A surface that mixes exposed charges with patches of hydrophobic side chains poses a double problem: a binder must cover the greasy parts while replacing the water it strips from the polar ones. Here that surface belonged to a DUF3253 domain-containing protein from a Solirubrobacterales bacterium, and the binder was an antibody Fv. All structures and effects below came from computational prediction, so real binding may differ.

Target sequence: MATHSYIEAGIEEIVRVLRGSRVLTRQRLDEALNASDWPDGMFEAALRRAVEQGRVRRLQDGLLEIGSDEWV

Starting Fv: VH: EVQLVESGGGLMRPGGSLKLSCAASGFTFSDYPMSWVRQTPEKRLEWVAYITSLGSNKYYADTEKGRFTISRDNAKNTLYLQLSSLKIEDTAMYYCVRDTIFGTGPHYWGQGTSVTVSS VL: DIKMTQSPSSMYASLGERVTFTCKASQDIGRVLSWFQQRPGKSPKTLIYRASNLGDGVPSRFSGSGSGQDYSLTISSLEYEDMGVYFCLQLRNFPPTFGGGTKLELK

Structure prediction before any mutation:
Amino acid sequence: MATHSYIEAGIEEIVRVLRGSRVLTRQRLDEALNASDWPDGMFEAALRRAVEQGRVRRLQDGLLEIGSDEWV
Amino acid sequence: EVQLVESGGGLMRPGGSLKLSCAASGFTFSDYPMSWVRQTPEKRLEWVAYITSLGSNKYYADTEKGRFTISRDNAKNTLYLQLSSLKIEDTAMYYCVRDTIFGTGPHYWGQGTSVTVSS
Amino acid sequence: DIKMTQSPSSMYASLGERVTFTCKASQDIGRVLSWFQQRPGKSPKTLIYRASNLGDGVPSRFSGSGSGQDYSLTISSLEYEDMGVYFCLQLRNFPPTFGGGTKLELK
């Protein structure tokens, strides 16, 4: 039996918060989502996946920006 | 205060269809993932479906095998569950649940709406 | 799927007694576990989330503990309103799965 994770739900939460704020520091994003309470490694995996998908962009100095295709 | 009010339950024959609704208030609906959880006549709790805050991702229990569709209308603060091809085994109290991402907060439960499937 | 086992299915206790419920997961769930109370005729209510955090408005006589596969809910001093069924739920992996519940009855 395969065990599955909710990584797509995590990605959507990151995108949701960044849509509201457009640009956040990594610290502000972590605070908004209580990232320390996520399962070990899940927040980093979700953020990495969101960046790989172009839904989030990494900027200089730890800033994170909503991807241009996520504008509504 | 968080309030979740389900409606749309009833008595159905096998093979029938039914759409459940859940009106949400007392919180920002679009900030939260939502679920449907059912309680069988034997009082066992079974998760049925989960929808993410923005509605982009939906997850379903294997037992419904494509017969149910979860959806949400964030403009109307309403969660839905479309039940199709109903079976006697689907008889249960259906609860609307404000869910969490990875258990990072408490669940909030509605009062439930009853679905009875009998021939 | 992760199986959640609660036993026994029912127990009896006296007012003022310390009561402990247990829940065992079939694999490590990393403390991503919630406890719910269902009083007779009512909807479930969250008592504990993330193994040890109290839900909103939950009396301090309730506490949760555990890690890995083994988790406990404790009522430090039983009160009449604590009668009902207690369920655990894991949210570590899809699908979320509930334990079968433990019914608490007054002696």

Binder residues are marked HC (heavy chain) or LC (light chain), and unmarked residues are the target's. Numbering is sequential along each chain. Each design was made from, and compared with, the best one so far, called the template.

At the start, HC CDR-H2 surrounded Glu12 on a target helix, while HC Asp31 paired with Arg16. HC CDR-H3 lay against Tyr6, Trp38, Pro39 and Met42, with the LC loops alongside.

The first design carried HC Ser56Glu + LC Leu91Asn + LC Asn93Ser. The serine's backbone had hydrogen-bonded to Glu12, while LC Leu91 grazed Tyr6 and LC Asn93 grazed Thr3 and Ser5. The modelled interface improved greatly, and this became the template. HC Glu56 kept the backbone bond and formed salt bridges with Arg19 and Arg55, which plausibly outweighed its closeness to the acidic Glu12 and Glu70. Neither LC mutation added a contact, although no mutation's share was isolated.

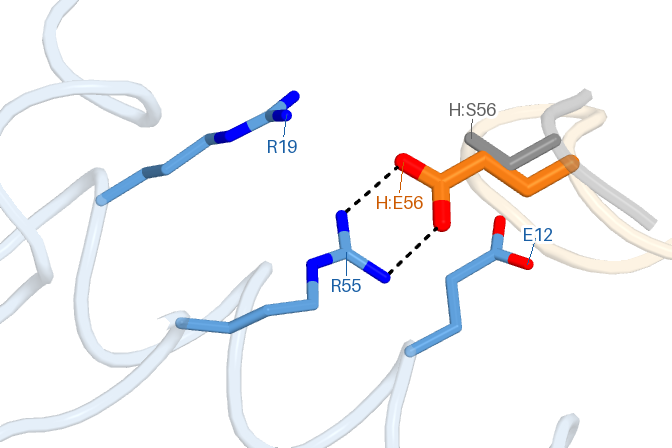
HC Ser56Glu with Glu12, Arg19 and Arg55, showing the old side chain in gray, the new one in orange and target residues in blue. Each close-up shows one of several predicted models, with close polar atoms joined by dashes; a bond that most other predictions lack is treated as absent in the text.

Next came HC Asp31Glu + HC Thr52Leu + HC Phe102Asp + LC Phe94Ser. HC Asp31 had paired with Arg16, HC Thr52 had hydrogen-bonded to Glu12, and HC Phe102 had packed against Tyr6, Gly10, Trp38, Pro39 and Met42. LC Phe94 had no steady partner. This was a far poorer predicted binder, with no reliable placement on the target. Putting a carboxylate in a hydrophobic patch and removing a hydroxyl from beside Glu12 were both plausible causes.

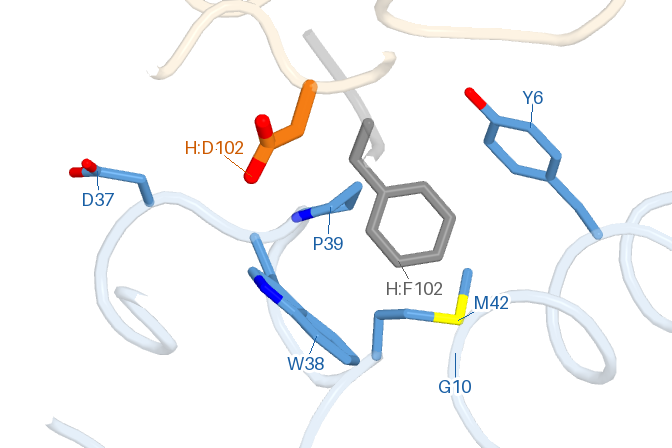
HC Phe102Asp, laid onto the template's pose, with Tyr6, Trp38, Pro39 and Met42.

The third design combined HC Ile101Leu + LC Gly30Gln + LC Asn53Lys + LC Arg92Tyr. The isoleucine in CDR-H3 had rested on Ala9 and Glu13, the arginine had brushed Tyr6 and Pro39, and the other two made no lasting contact. The set was predicted to strengthen binding and was carried forward. HC Leu101 now also reached Tyr6 and Trp38, and LC Tyr92 packed on Pro39. LC Gln30 lay against Pro39 and hydrogen-bonded to the Asp40 backbone, while LC Lys53 formed a salt bridge with Asp37. Together they probably helped by covering more of this acidic, partly hydrophobic stretch.

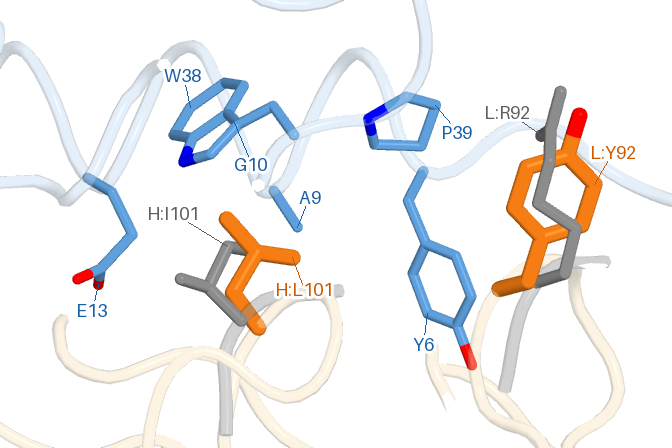
HC Ile101Leu and LC Arg92Tyr with Tyr6, Ala9, Glu13, Trp38 and Pro39.

HC Pro106Ser altered a CDR-H3 residue that had no steady contact with the target. Predicted binding was essentially unchanged, and the template stayed. The serine found no partner either, and the loop apparently did not need proline's rigidity.

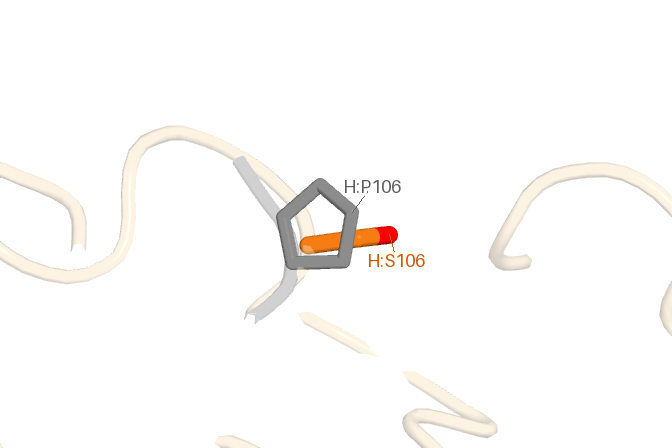
HC Pro106Ser, with no target residue near enough to be drawn.

Its neighbor, changed by HC Gly105Leu, had likewise stood clear of the target. The modelled interface was about as good as before, so the mutation was not adopted. The leucine only skimmed Asn34, probably burying too little surface to matter.

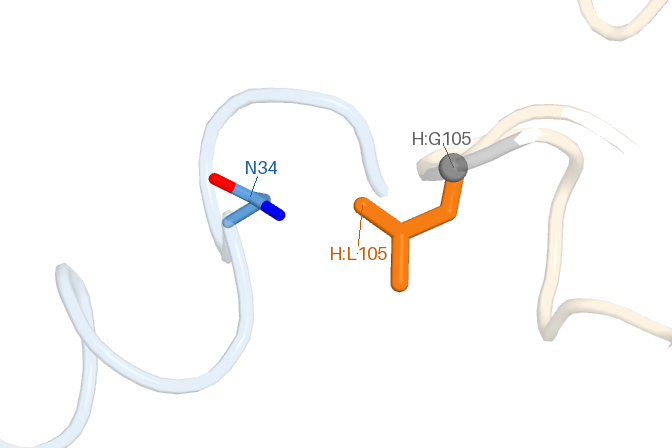
HC Gly105Leu with Asn34.

In HC Ser53Gln + HC Tyr59Arg + LC Ser93Asn + LC Phe94Gln, the HC serine had hydrogen-bonded to Glu13, while the tyrosine and the LC serine made only glancing contacts. LC Phe94, in CDR-L3, had packed on His4 and Tyr6 and shared a backbone hydrogen bond with His4. The design was predicted to bind much worse. LC Gln94 lost His4, and although HC Gln53 added hydrogen bonds, HC Gly55 let go of Glu12 and HC Leu54 of Arg16. New bonds apparently could not make up for disturbing established ones.

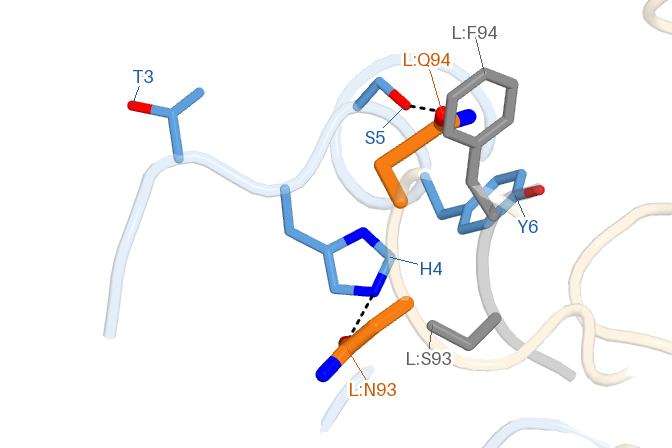
LC Phe94Gln and LC Ser93Asn with Thr3, His4, Ser5 and Tyr6.

The seventh design was HC Glu56Asn + HC Tyr59His + HC Phe102Ser + LC Pro95Trp. The glutamate had paired with Arg55 and the phenylalanine had filled the patch around Trp38; the tyrosine barely met the helix and the proline had no stable contact. Predicted binding was severely impaired, and no convincing complex emerged. Losing both a charge pair and a large nonpolar ring could explain this, though the bulky tryptophan may have contributed.

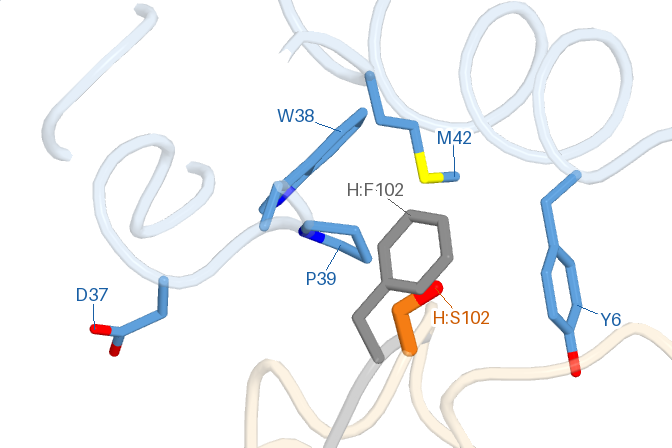
HC Phe102Ser with Tyr6, Trp38, Pro39 and Met42.

HC Thr52Ile + LC Pro95Asn + LC Pro96Ile followed. The threonine had packed on Ala9 and Glu12 and hydrogen-bonded to the latter, while of the prolines only LC Pro96 brushed the target, at Tyr6. The modelled interface deteriorated sharply. HC Ile52 kept the packing but had no hydroxyl to offer, and the backbones of HC Leu54 and HC Gly55 also lost their bonds to Glu12. This suggested that the threonine organized a whole network, though replacing two prolines may also have unsettled CDR-L3.

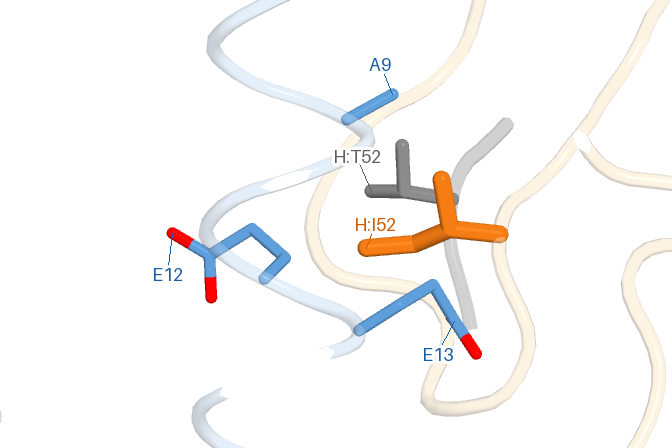
HC Thr52Ile with Ala9, Glu12 and Glu13.

LC Pro96Ala, on its own, changed the proline that lightly touched Tyr6. It was predicted to improve binding and joined the template. Alanine touched Tyr6 just as lightly, so the contacts did not explain the gain. A small residue without the ring may have let the loop settle better, where the bulkier isoleucine might not have.

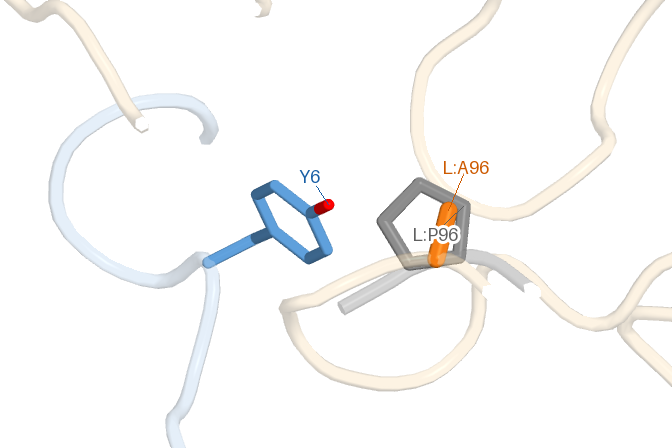
LC Pro96Ala with Tyr6.

LC Gln27Leu replaced a CDR-L1 residue that lay against Met1. The result was neither a better nor a poorer predicted binder, and the glutamine was retained. Leucine made no lasting contact, which implied that touching the tip of the target chain was worth little.

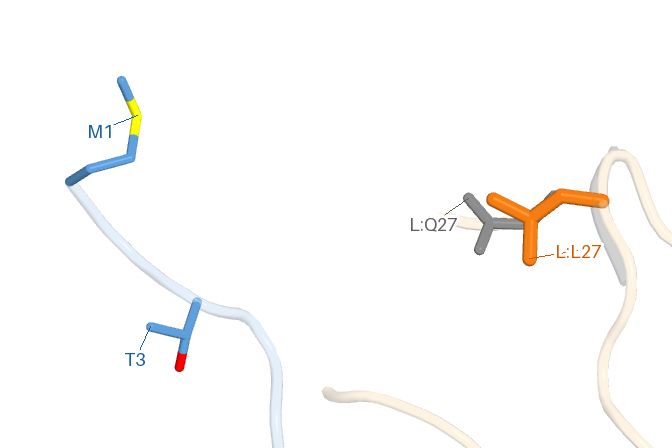
LC Gln27Leu with Met1 and Thr3.

Then came HC Glu56Tyr + HC Leu101Ile + LC Asn91Ser. The glutamate had bridged Arg19 and Arg55, the leucine had packed on Ala9, Glu13 and Trp38, and the asparagine had grazed Tyr6. This combination was predicted to weaken binding. HC Ile101 kept the leucine's partners and added Gly10, and LC Ser91 still grazed Tyr6. HC Tyr56 offered Arg19 a hydrogen bond in place of the salt bridges, making the missing charge the likeliest cause.

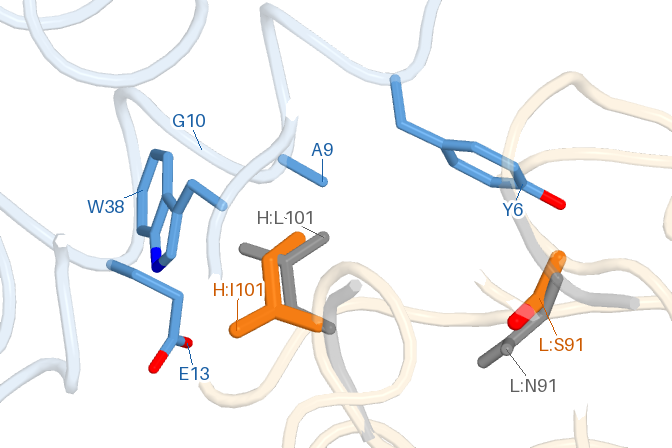
HC Leu101Ile and LC Asn91Ser with Tyr6, Ala9, Gly10, Glu13 and Trp38.

The twelfth design contained HC Asn57Gln + HC Tyr59Met + LC Phe94Leu. In this template the asparagine bonded to Glu12 through both backbone and side chain, the tyrosine packed on Tyr6 and bonded to the Ala9 backbone, and the phenylalanine covered His4, Ser5 and Tyr6. The design was predicted to bind worse. HC Gln57 still touched Glu8 but lost Glu12, HC Met59 had no steady partner, and LC Leu94 lost Ser5. Even one extra methylene, as in glutamine, can misplace a hydrogen-bonding group, though any of these losses could have mattered.

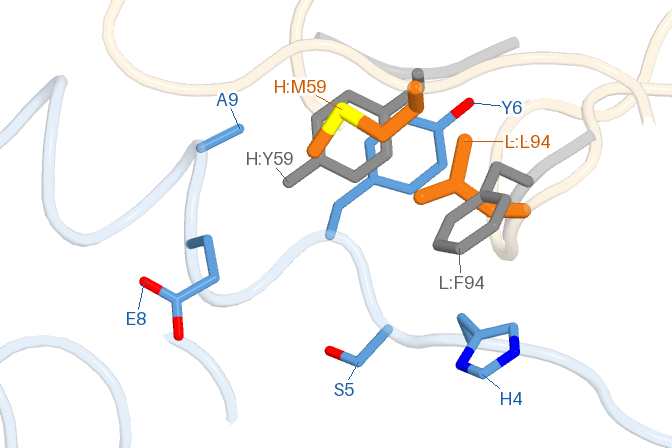
LC Phe94Leu and HC Tyr59Met with His4, Ser5, Tyr6, Glu8 and Ala9.

HC Thr52Val + HC Gly55Ala + HC Leu101Thr + HC Phe102His changed two residues that hydrogen-bonded to Glu12 and two that packed on Trp38. It was a much poorer predicted binder and could not be placed with any certainty. Valine mimics threonine's shape without its hydroxyl, and both CDR-H3 replacements were more polar, so the two main contact regions probably suffered together.

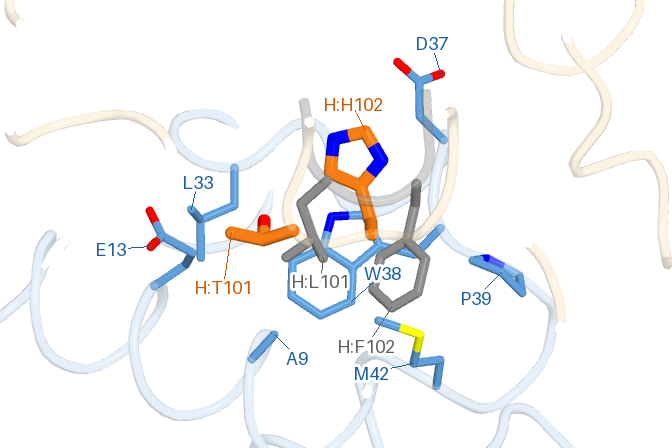
HC Phe102His and HC Leu101Thr with Ala9, Glu13, Trp38, Pro39 and Met42.

HC Thr52Arg changed only the threonine that sat against Ala9 and bonded to Glu12. It was predicted to impair binding drastically, leaving no dependable pose. Although its charge complements glutamate, arginine was probably too long for this space. Together with the leucine, isoleucine and valine designs, this pointed to a position needing both small size and a hydrogen-bond donor.

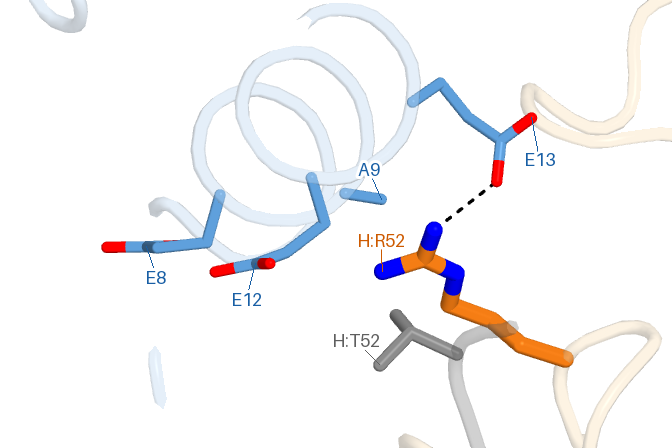
HC Thr52Arg with Glu8, Ala9, Glu12 and Glu13.

Another design joined HC Asp31Ala + HC Thr52Leu + HC Phe102Asn + LC Gln30Asp. The original residues had engaged Arg16, Glu12, the Trp38 patch and the Pro39–Asp40 pair, respectively. Predicted binding was far weaker, and the Fv found no well-defined position. The mutations removed a charge partner, a hydroxyl and an aromatic ring, and probably brought an acid near Asp40, so the blame could not be divided.

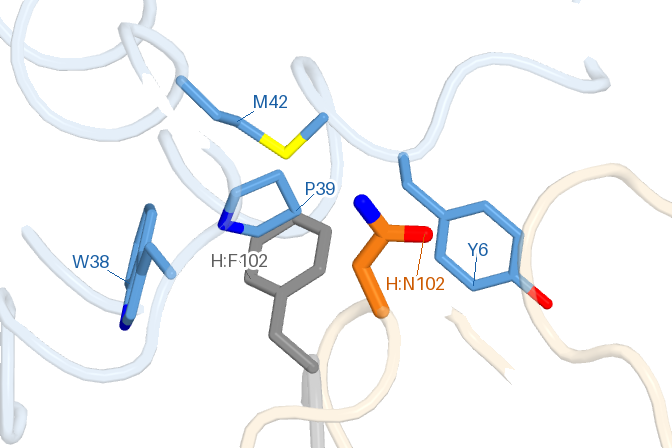
HC Phe102Asn with Tyr6, Trp38, Pro39 and Met42.

LC Ser93Asn restored the starting residue where serine lightly touched His4 and Tyr6. The modelled interface held level, and serine remained in the template. Asparagine packed on His4 without evident benefit, which suggested that this position had mattered little in the first and sixth designs.

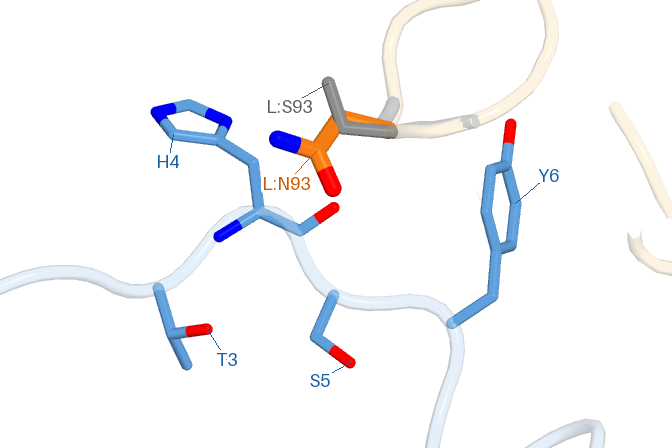
LC Ser93Asn with Thr3, His4, Ser5 and Tyr6.

In HC Tyr50Met + HC Leu101Trp + LC Val32Trp + LC Asn91Tyr, the tyrosine had packed on Tyr6 and the leucine on Ala9, Glu13 and Trp38. The valine and asparagine had skimmed Pro39 and Tyr6, respectively. This design was predicted to bind far worse, with no trustworthy arrangement of the complex. Three new aromatic side chains may have overcrowded the interface.

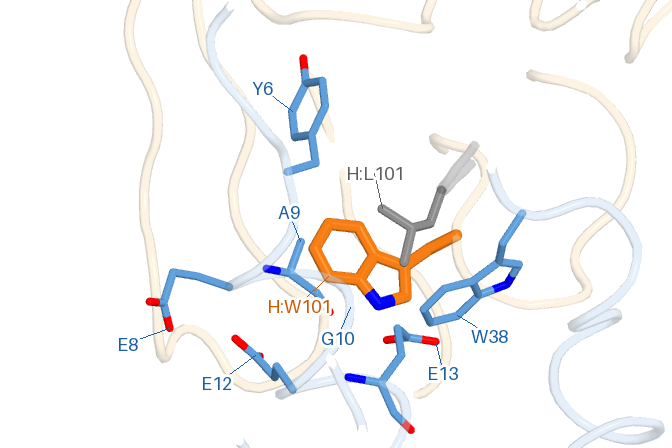
HC Leu101Trp, laid onto the template's pose, with Tyr6, Ala9, Glu13 and Trp38.

HC Ser53Asn + HC Leu54Phe + HC Glu56Arg + HC Asn57Gly reworked CDR-H2, where the serine bonded to Glu13 and the other three to Glu12. The leucine also touched Arg16, and the glutamate bridged Arg19 and Arg55. The modelled interface deteriorated heavily. HC Asn53 and HC Phe54 preserved their predecessors' contacts, but HC Arg56 put a positive charge beside Arg55 and HC Gly57 lost touch with the target. Repulsion and the loss of salt bridges and Glu12 bonds were the likely causes.

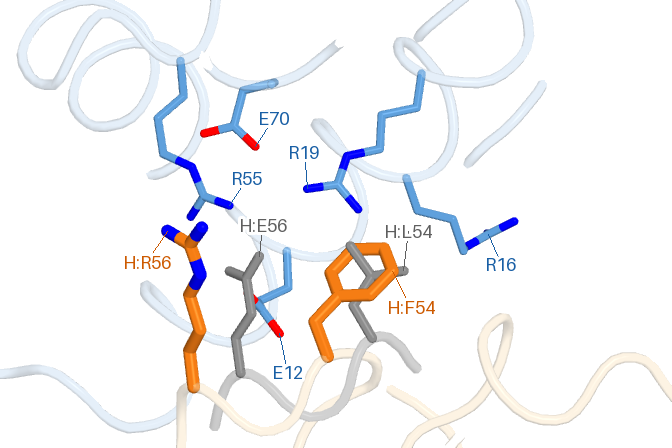
HC Glu56Arg and HC Leu54Phe with Glu12, Arg16, Arg19, Arg55 and Glu70.

The best design overall was the ninth, a far better predicted binder than the starting Fv, with a confidently modelled interface. It carried HC Ser56Glu + HC Ile101Leu + LC Gly30Gln + LC Leu91Asn + LC Asn53Lys + LC Arg92Tyr + LC Asn93Ser + LC Pro96Ala.

Final Fv: VH: EVQLVESGGGLMRPGGSLKLSCAASGFTFSDYPMSWVRQTPEKRLEWVAYITSLGENKYYADTEKGRFTISRDNAKNTLYLQLSSLKIEDTAMYYCVRDTLFGTGPHYWGQGTSVTVSS VL: DIKMTQSPSSMYASLGERVTFTCKASQDIQRVLSWFQQRPGKSPKTLIYRASKLGDGVPSRFSGSGSGQDYSLTISSLEYEDMGVYFCLQNYSFPATFGGGTKLELK

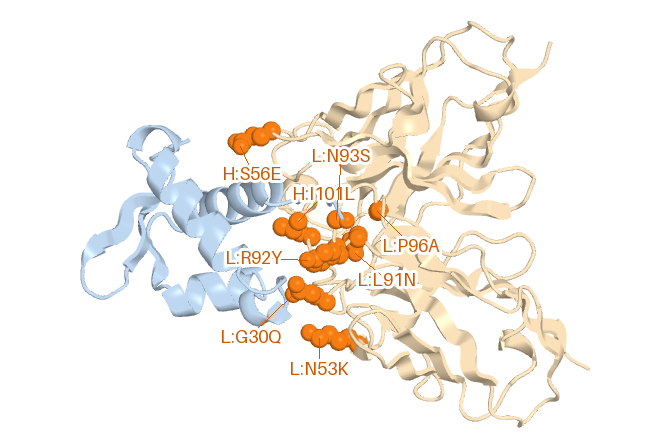
The final complex, with the target in pale blue, the binder in pale orange and side chains that differ from the start as orange spheres.

The predictions favored, above all, a ring of hydrogen-bond donors around Glu12, supplied by HC Thr52, HC Asn57 and the backbone of HC 54 to 57. Acids at HC 31 and HC 56 suited the flanking arginines. The Tyr6–Trp38 patch favored HC Phe102 beside a medium-sized aliphatic residue at HC 101, although neither position was varied alone. Around it, the preferred design used aromatics at HC 50, HC 59, LC 92 and LC 94, positive charges at LC 50 and LC 53 for Asp37, glutamine at LC 30 and a small alanine at LC 96.

The predictions argued against long or purely hydrophobic side chains at HC 52, polar ones at HC 102, removing or reversing the charge at HC 56, and adding several bulky rings at once. The substitutions tried at HC 105, HC 106, LC 27 and LC 93 made little predicted difference.